# Side-chain chemistry at the interface of a minibinder and a 2Fe-2S domain

The site considered here, on a 2Fe-2S iron-sulfur cluster binding domain-containing protein from Pseudomonadota, poses a problem of mixed chemistry. Its strands and loops place leucine and valine side chains among hydroxyl groups and charges of both signs, so a binder must cover nonpolar surface while accommodating polar neighbors. All structures and binding outcomes below come from computation rather than measurement.

Target sequence: MPNVTFSSPLLSHPVTIFTADEESSNVLALAEAHRIPLPHVCGRGECGDCMIDVLTLSGKLLGSILTEKEKARLSAAGKMTPEDIRLAEAKDIAPRYRLACQFVPRYEDVLVKFSGRPGDA

Starting binder, 66 residues: GGGEGEEELRELEERIARLRRNYYRMKRAVEEEIKDPREKRKYVKELEEMMREEIRYYIEEFRRRN

Predicted structure:
Amino acid sequence: MPNVTFSSPLLSHPVTIFTADEESSNVLALAEAHRIPLPHVCGRGECGDCMIDVLTLSGKLLGSILTEKEKARLSAAGKMTPEDIRLAEAKDIAPRYRLACQFVPRYEDVLVKFSGRPGDA
Amino acid sequence: GGGEGEEELRELEERIARLRRNYYRMKRAVEEEIKDPREKRKYVKELEEMMREEIRYYIEEFRRRN
């Protein structure tokens, strides 16, 4: 699993997690394991509380794919447009916003930002 | 003890080196991938500050323990 750096007003400093190869987890599970105060309720991509702003190294969609549930939730929050979906699916362009409980980073390190307000990335 | 303090210093130095490499890679990616000059500059500045803050935290923790 790639390294994940968390940044948030809820943290006194950024936190970089250097992961072992044998760990494969979504960003919410990683945050919980390392006591990062990422907002969440359902953990299943339904409520949207764990919304995050993700910076990838390549700008490519290399991590876990977008499911219909995640697209619907992000779209309902105004964080994903039809154009964003088209670019992700046709051109492998990484969307800016993900749900931490649905996002598994792969192949490259990522920066994860969250505001601390549920559903407000 | 000196042996434990020396190992802790080595571990700190390794963590700092890993952090610098991690942030450097992210900064390079921003410079290459983000087209908007204003957004690019914002992220580069933010990454540099984040690196300093994270490294500073570990240095201060080491000083407190030793």

The binder presents two helices. The first passes the target's Thr5, Phe18, Leu57 and Asp109, and the second meets its Ser7, His13 to Thr16, Leu111 and Lys113. Each variant is built from and compared with the reference, the best design so far. Edits always refer to the binder.

## 1. I34V and E54R

Against the reference, I34V with E54R is at a large disadvantage in predicted binding. The binder's Glu54 packs against the target's Pro14, Val15 and Thr16, hydrogen bonding to both the backbone and side chain of Thr16. Arg54 only grazes target Asp109, and the binder shifts: its Tyr43 reaches target Lys113, but its first helix loses contacts with Thr5, Thr16 and Phe18. Binder loop position 34 makes no lasting contact as either residue, so the charge reversal is the likelier cause.

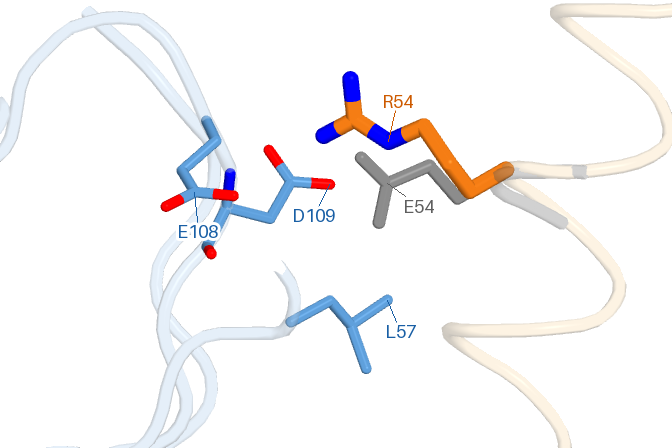
E54R near target Leu57, Glu108 and Asp109, with the old binder laid onto the new pose; in the close-ups, old side chains are gray, new ones orange and target residues blue. Only one of the repeated predictions is pictured each time, with dashes for its possible hydrogen bonds; the text counts only contacts that most of the models share.

## 2. E53W and E54N

Relative to the reference, E53W with E54N seems to strongly disfavor complex formation in the model. No reliable placement of the binder emerges. Its Glu53 only brushes the target's His13 and Pro14, whereas Glu54 holds Thr16. Either the bulky indole or the shorter, uncharged amide could be responsible.

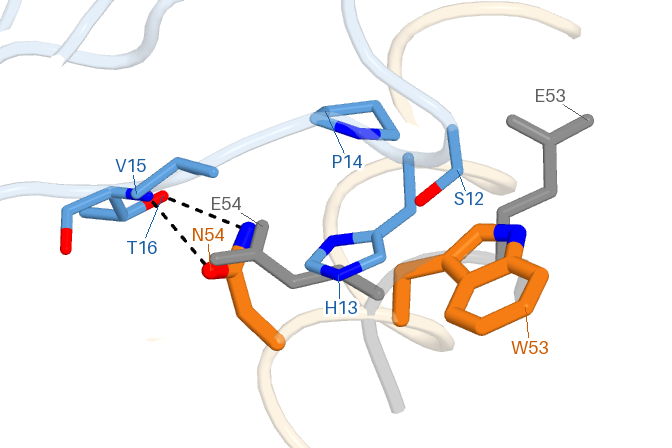
E53W and E54N beside target Ser12 to Thr16.

## 3. M26F and E54D

Carrying M26F and E54D, the binder is predicted to bind much like the reference. Its Met26 rests on target Leu57, while Phe26 also covers Leu55, Asp109, Val110 and Leu111. Binder Arg25 and Glu33 gain contacts with Leu57 and Gly59, respectively. The shorter Asp54 keeps Pro14 and a hydrogen bond to Thr16, but loses Val15 and the backbone bond. A gain and a loss may be canceling, and neither edit is retained.

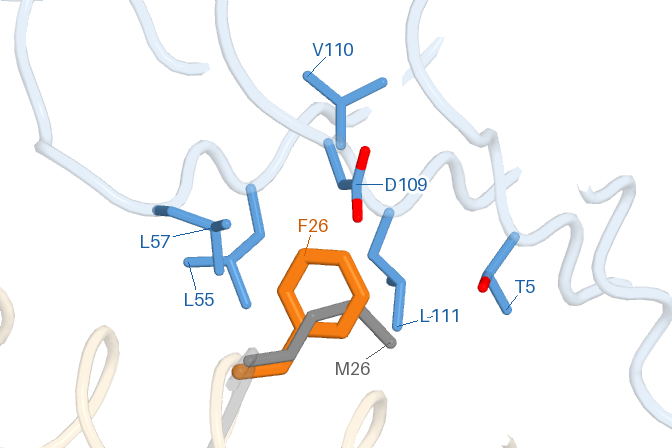
M26F among target Thr5, Leu55, Leu57, Asp109, Val110 and Leu111.

## 4. R18M

R18M and the reference tie in predicted binding. Arginine and methionine at this position in the first helix both lie against the target's Phe18. The contact apparently needs no positive charge, and the reference keeps Arg18.

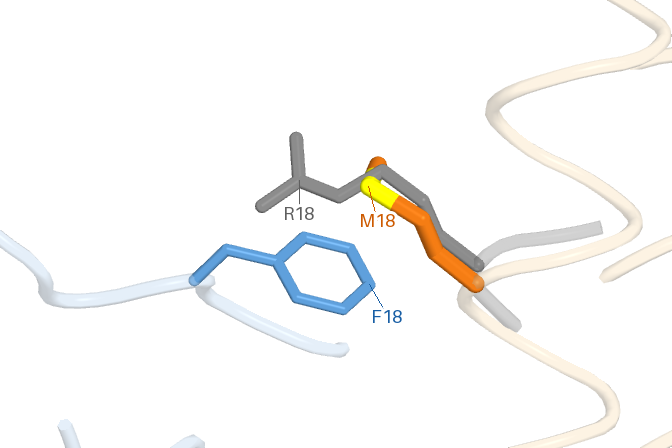
R18M beside target Phe18.

## 5. M50K

Relative to the reference, M50K is expected to strongly disfavor complex formation. In the second helix, Met50 packs against the target's Ser7, Pro14 and Leu111. Lys50 keeps these neighbors and even adds a hydrogen bond to Ser7. That bond probably cannot repay the cost of stripping water from a charged amine in a largely nonpolar setting.

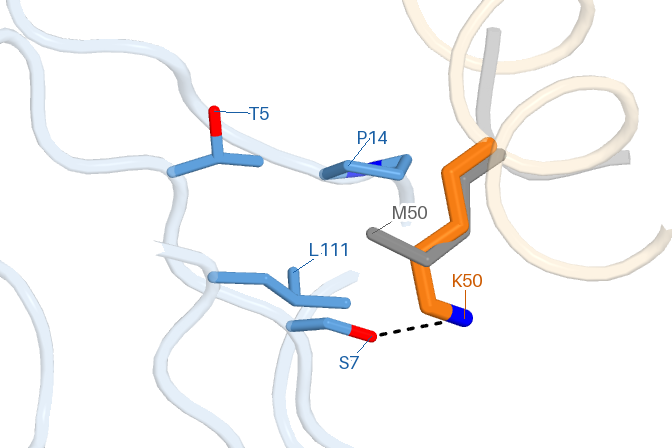
M50K with target Thr5, Ser7, Pro14 and Leu111.

## 6. E54I

Carrying E54I, the binder is predicted to bind far worse than the reference, and its position on the target becomes uncertain. Isoleucine offers nonpolar surface but cannot reproduce the hydrogen bonds from Glu54 to target Thr16. This lone edit suggests that the carboxylate helps to locate the second helix.

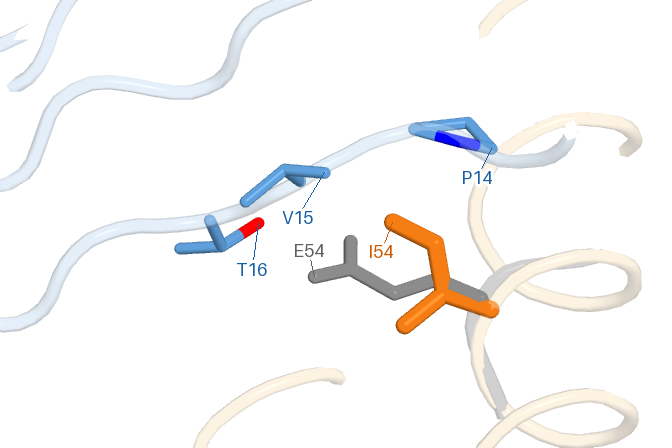
E54I laid onto the earlier design's pose, beside target Pro14, Val15 and Thr16.

## 7. V30M

Between V30M and the reference, computed binding is essentially even. Val30, in the first helix, scarcely reaches the target's Leu55, and the longer methionine packs against it. The added nonpolar contact brings no evident benefit, so valine stays.

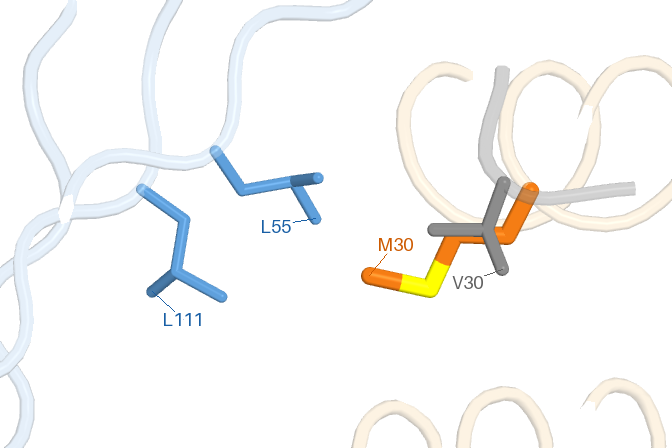
V30M near target Leu55 and Leu111.

## 8. E39Y and E54M

Relative to the reference, E39Y with E54M appears to weigh heavily against the modeled complex, leaving no dependable pose. Binder Glu39, in the second helix, has no persistent target contact to lose. Suspicion therefore falls on Met54, whose thioether is a poor substitute for a carboxylate at target Thr16, although the pair does not isolate it.

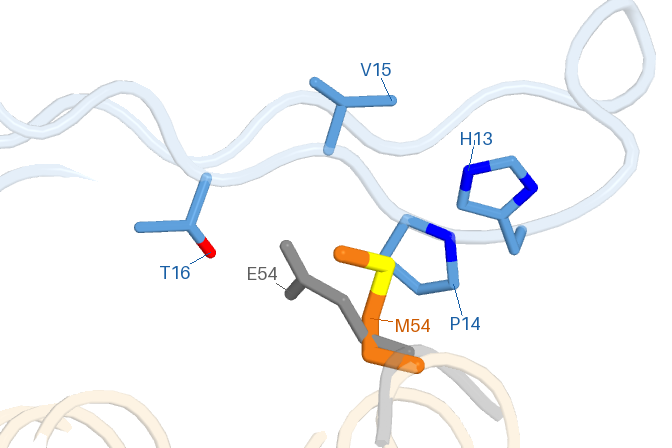
E54M laid onto the earlier design's pose, beside target His13 to Thr16.

## 9. N22M and E54F

With N22M and E54F, the binder is expected to bind much more weakly than the reference, and it cannot be placed with confidence. Both edits remove hydrogen-bonding groups: binder Asn22 bonds to target Thr5, and Glu54 to Thr16. The result resembles other nonpolar replacements of Glu54 and says little about Met22 itself.

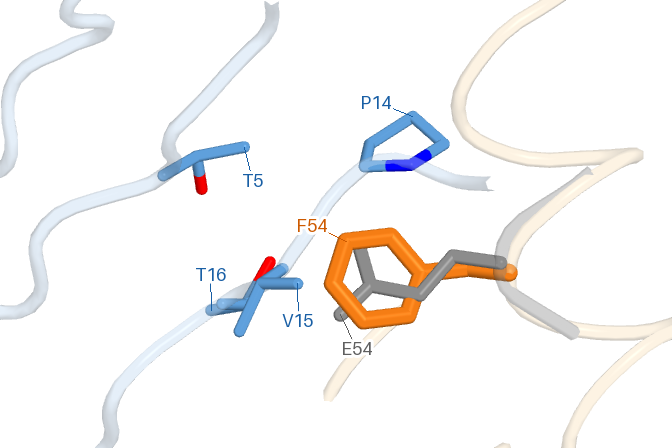
E54F laid onto the earlier design's pose, near target Thr5, Pro14, Val15 and Thr16.

## 10. N22L and E33R

Against the reference, N22L with E33R has a clear advantage in predicted binding. Leu22 trades asparagine's hydrogen bond to target Thr5 for packing against Asp109. Where Glu33 rests on target Ser58, the longer Arg33 packs against Gly59 and hydrogen bonds to the backbone of Thr56, a natural role for a guanidinium donor.

Between the edits, binder Arg25 gains contact with Leu57, and Met26 with Thr5 and Leu55, suggesting a better-seated first helix. The credit cannot be divided, and both edits pass into the new reference.

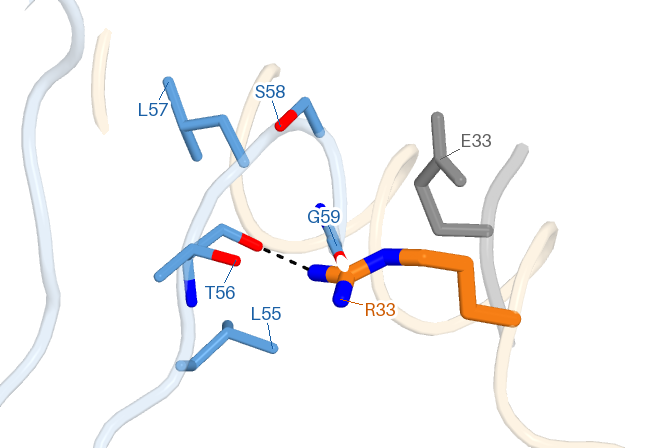
E33R beside target Leu55 to Gly59.

## 11. R25M and A29N

Relative to the new reference, R25M with A29N is predicted to strongly disfavor complex formation. Binder Arg25 packs against target Leu57 and forms a salt bridge with Asp109, whereas Met25 keeps no stable contact. Asn29 still meets Leu57, as alanine does, but binder Met26 loses Thr5, Leu55 and Leu111. The missing salt bridge and the larger, polar residue against leucine may both contribute.

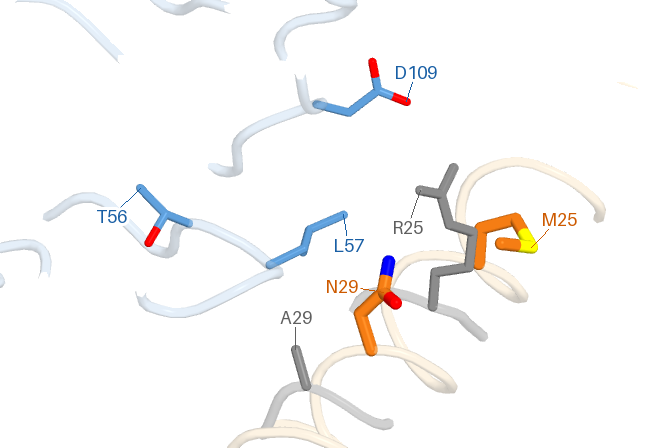
R25M and A29N near target Thr56, Leu57 and Asp109.

## 12. V30Y and E54L

Carrying V30Y and E54L, the binder fares far worse than the reference in modeled binding, with no trustworthy pose. Its Val30 now packs against target Leu55, where tyrosine might be too large. Leu54, however, removes the hydrogen bonding to Thr16, which could be explanation enough.

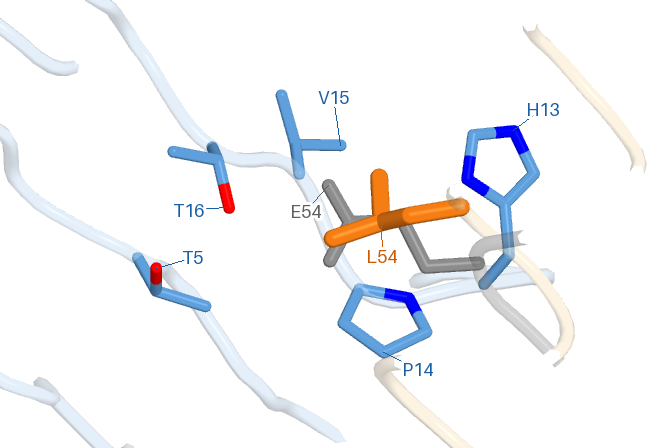
E54L near target Thr5 and His13 to Thr16.

## 13. A29I

Between A29I and the reference, predicted binding favors the reference by a wide margin. Isoleucine touches target Leu57 just as alanine does, but binder Met26 loses Thr5 and Leu55, and Val30 loses Leu55. Since both side chains are nonpolar, size and shape are the likely problem: the branched residue may prop the helix away from the target.

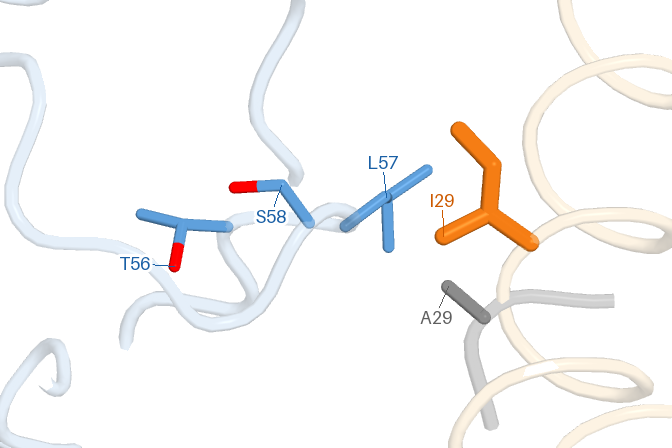
A29I beside target Thr56, Leu57 and Ser58.

## 14. A29Q and R33M

Relative to the reference, A29Q with R33M seems to disfavor the computed complex, plainly but less severely. Gln29 stays on target Leu57, while binder Met26 loses Leu55. Met33 packs against Leu55 but gives up arginine's contact with Gly59 and its bond to the Thr56 backbone. The outcome fits a preference for a small residue at position 29, though the lost hydrogen bond may also matter.

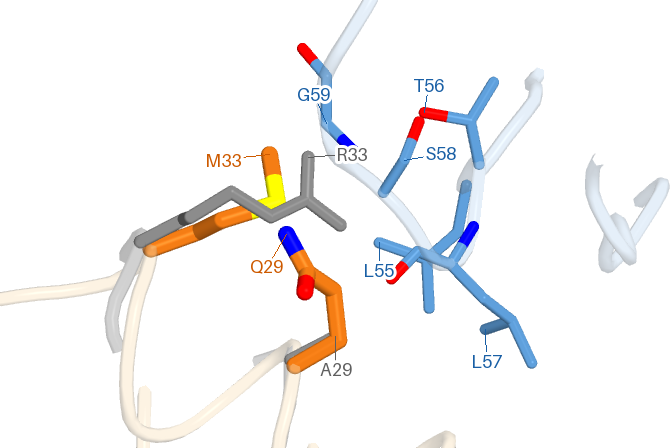
A29Q and R33M along target Leu55 to Gly59.

## 15. M50F

Carrying M50F, the binder is expected to bind about as well as the reference, and the edit is not kept. Phe50 preserves methionine's packing against target Ser7, Pro14 and Leu111 and extends to Lys113. Small gains elsewhere, including a bond from binder Arg33 to the Leu57 backbone, accompany lost packing at binder Arg25 and Met26. Given the result with lysine, nonpolar character seems to matter more here than exact shape.

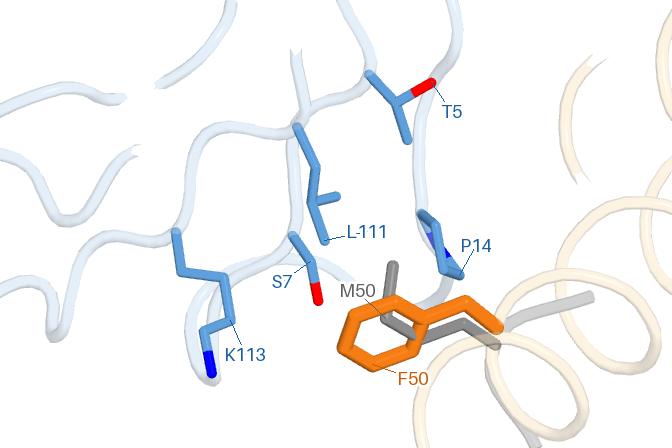
M50F among target Thr5, Ser7, Pro14, Leu111 and Lys113.

## 16. L22D

Set against the reference, L22D is at a large predicted disadvantage. Asp22 hydrogen bonds to the target's Asn3 and Thr5, but brings a negative charge close to Asp109, against which leucine simply packs. Binder Tyr23 gains Thr5, while Met26 loses Thr5 and Leu55. Repulsion between the carboxylates probably outweighs the new bonds.

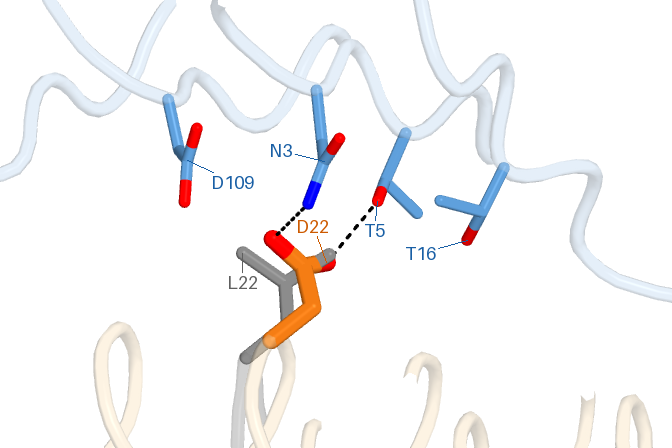
L22D near target Asn3, Thr5, Thr16 and Asp109.

## 17. E54M

Relative to the reference, E54M is predicted to strongly disfavor complex formation, and no credible pose results. With no accompanying edit, the loss can now be assigned to this substitution. Methionine resembles glutamate in length and flexibility, so the missing ingredient is probably the carboxylate that engages target Thr16.

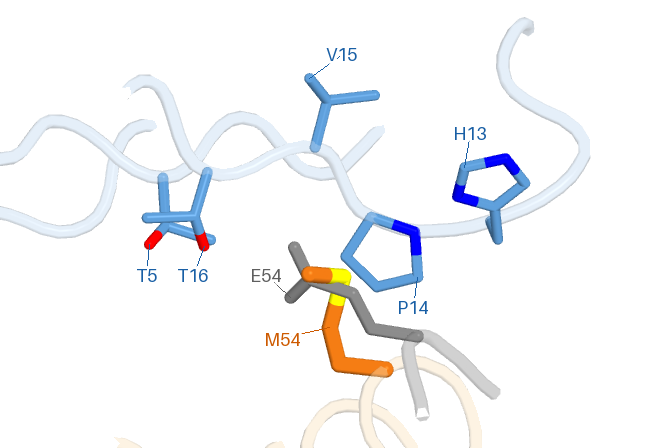
E54M near target Thr5 and His13 to Thr16.

## 18. M26F

Carrying M26F, the binder is predicted to bind better than the reference, and the edit is retained. Met26 here touches target Thr5, Leu55 and Leu111. Phe26 leaves Thr5 but spreads across Leu55, Leu57, Asp109, Val110 and Leu111, although binder Arg25 loses its packing on Leu57. The broad ring appears to suit this mostly nonpolar patch. This suggests that E54D masked a benefit in variant 3, but the backgrounds also differ at positions 22 and 33.

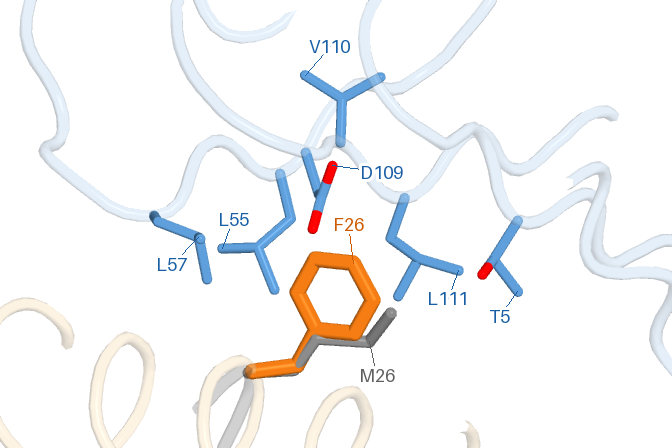
M26F among target Thr5, Leu55, Leu57, Asp109, Val110 and Leu111.

## What the target asks of a binder

The best design carries N22L, M26F and E33R. It has a confidently modeled interface and is predicted to bind far better than the starting design.

Final sequence: GGGEGEEELRELEERIARLRRLYYRFKRAVEERIKDPREKRKYVKELEEMMREEIRYYIEEFRRRN

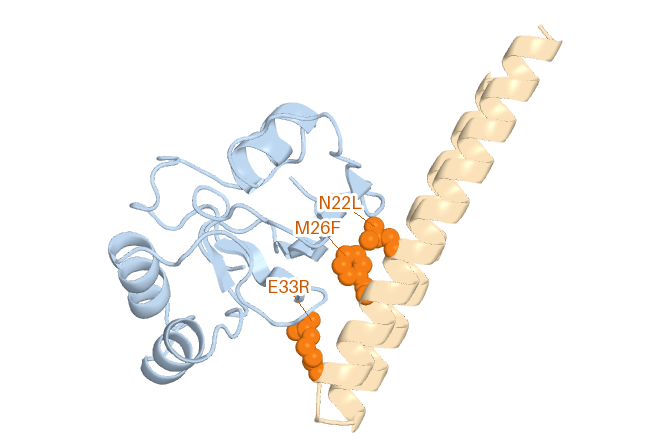
The whole final complex, with the target pale blue, the binder pale orange and side chains that differ from the start as orange spheres.

On the binder's second helix, the predictions favor glutamate at position 54, hydrogen bonded to target Thr16. Every replacement lacking a carboxylate belongs to a much poorer variant, and aspartate holds level only in the company of M26F. Position 50 suits methionine or phenylalanine against target Pro14 and Leu111. The salt bridge from binder Glu46 to target Lys113 is present in the final design, but its value is untested.

On the first helix, they favor phenylalanine at position 26 over the target's Leu55, Leu57 and Leu111, with a small alanine at 29 against Leu57. Leu22 and Arg33 are favored as a pair, the arginine bonding to the target backbone at Thr56. Arg25 appears worth keeping opposite target Asp109, while positions 18 and 30 accept methionine without gain.

The predictions argue against losing the carboxylate at binder position 54, adding bulk at 29, burying lysine at 50 or placing an acid at 22 beside target Asp109. In the last two cases, new hydrogen bonds do not make up for a charge that seems ill suited to its surroundings.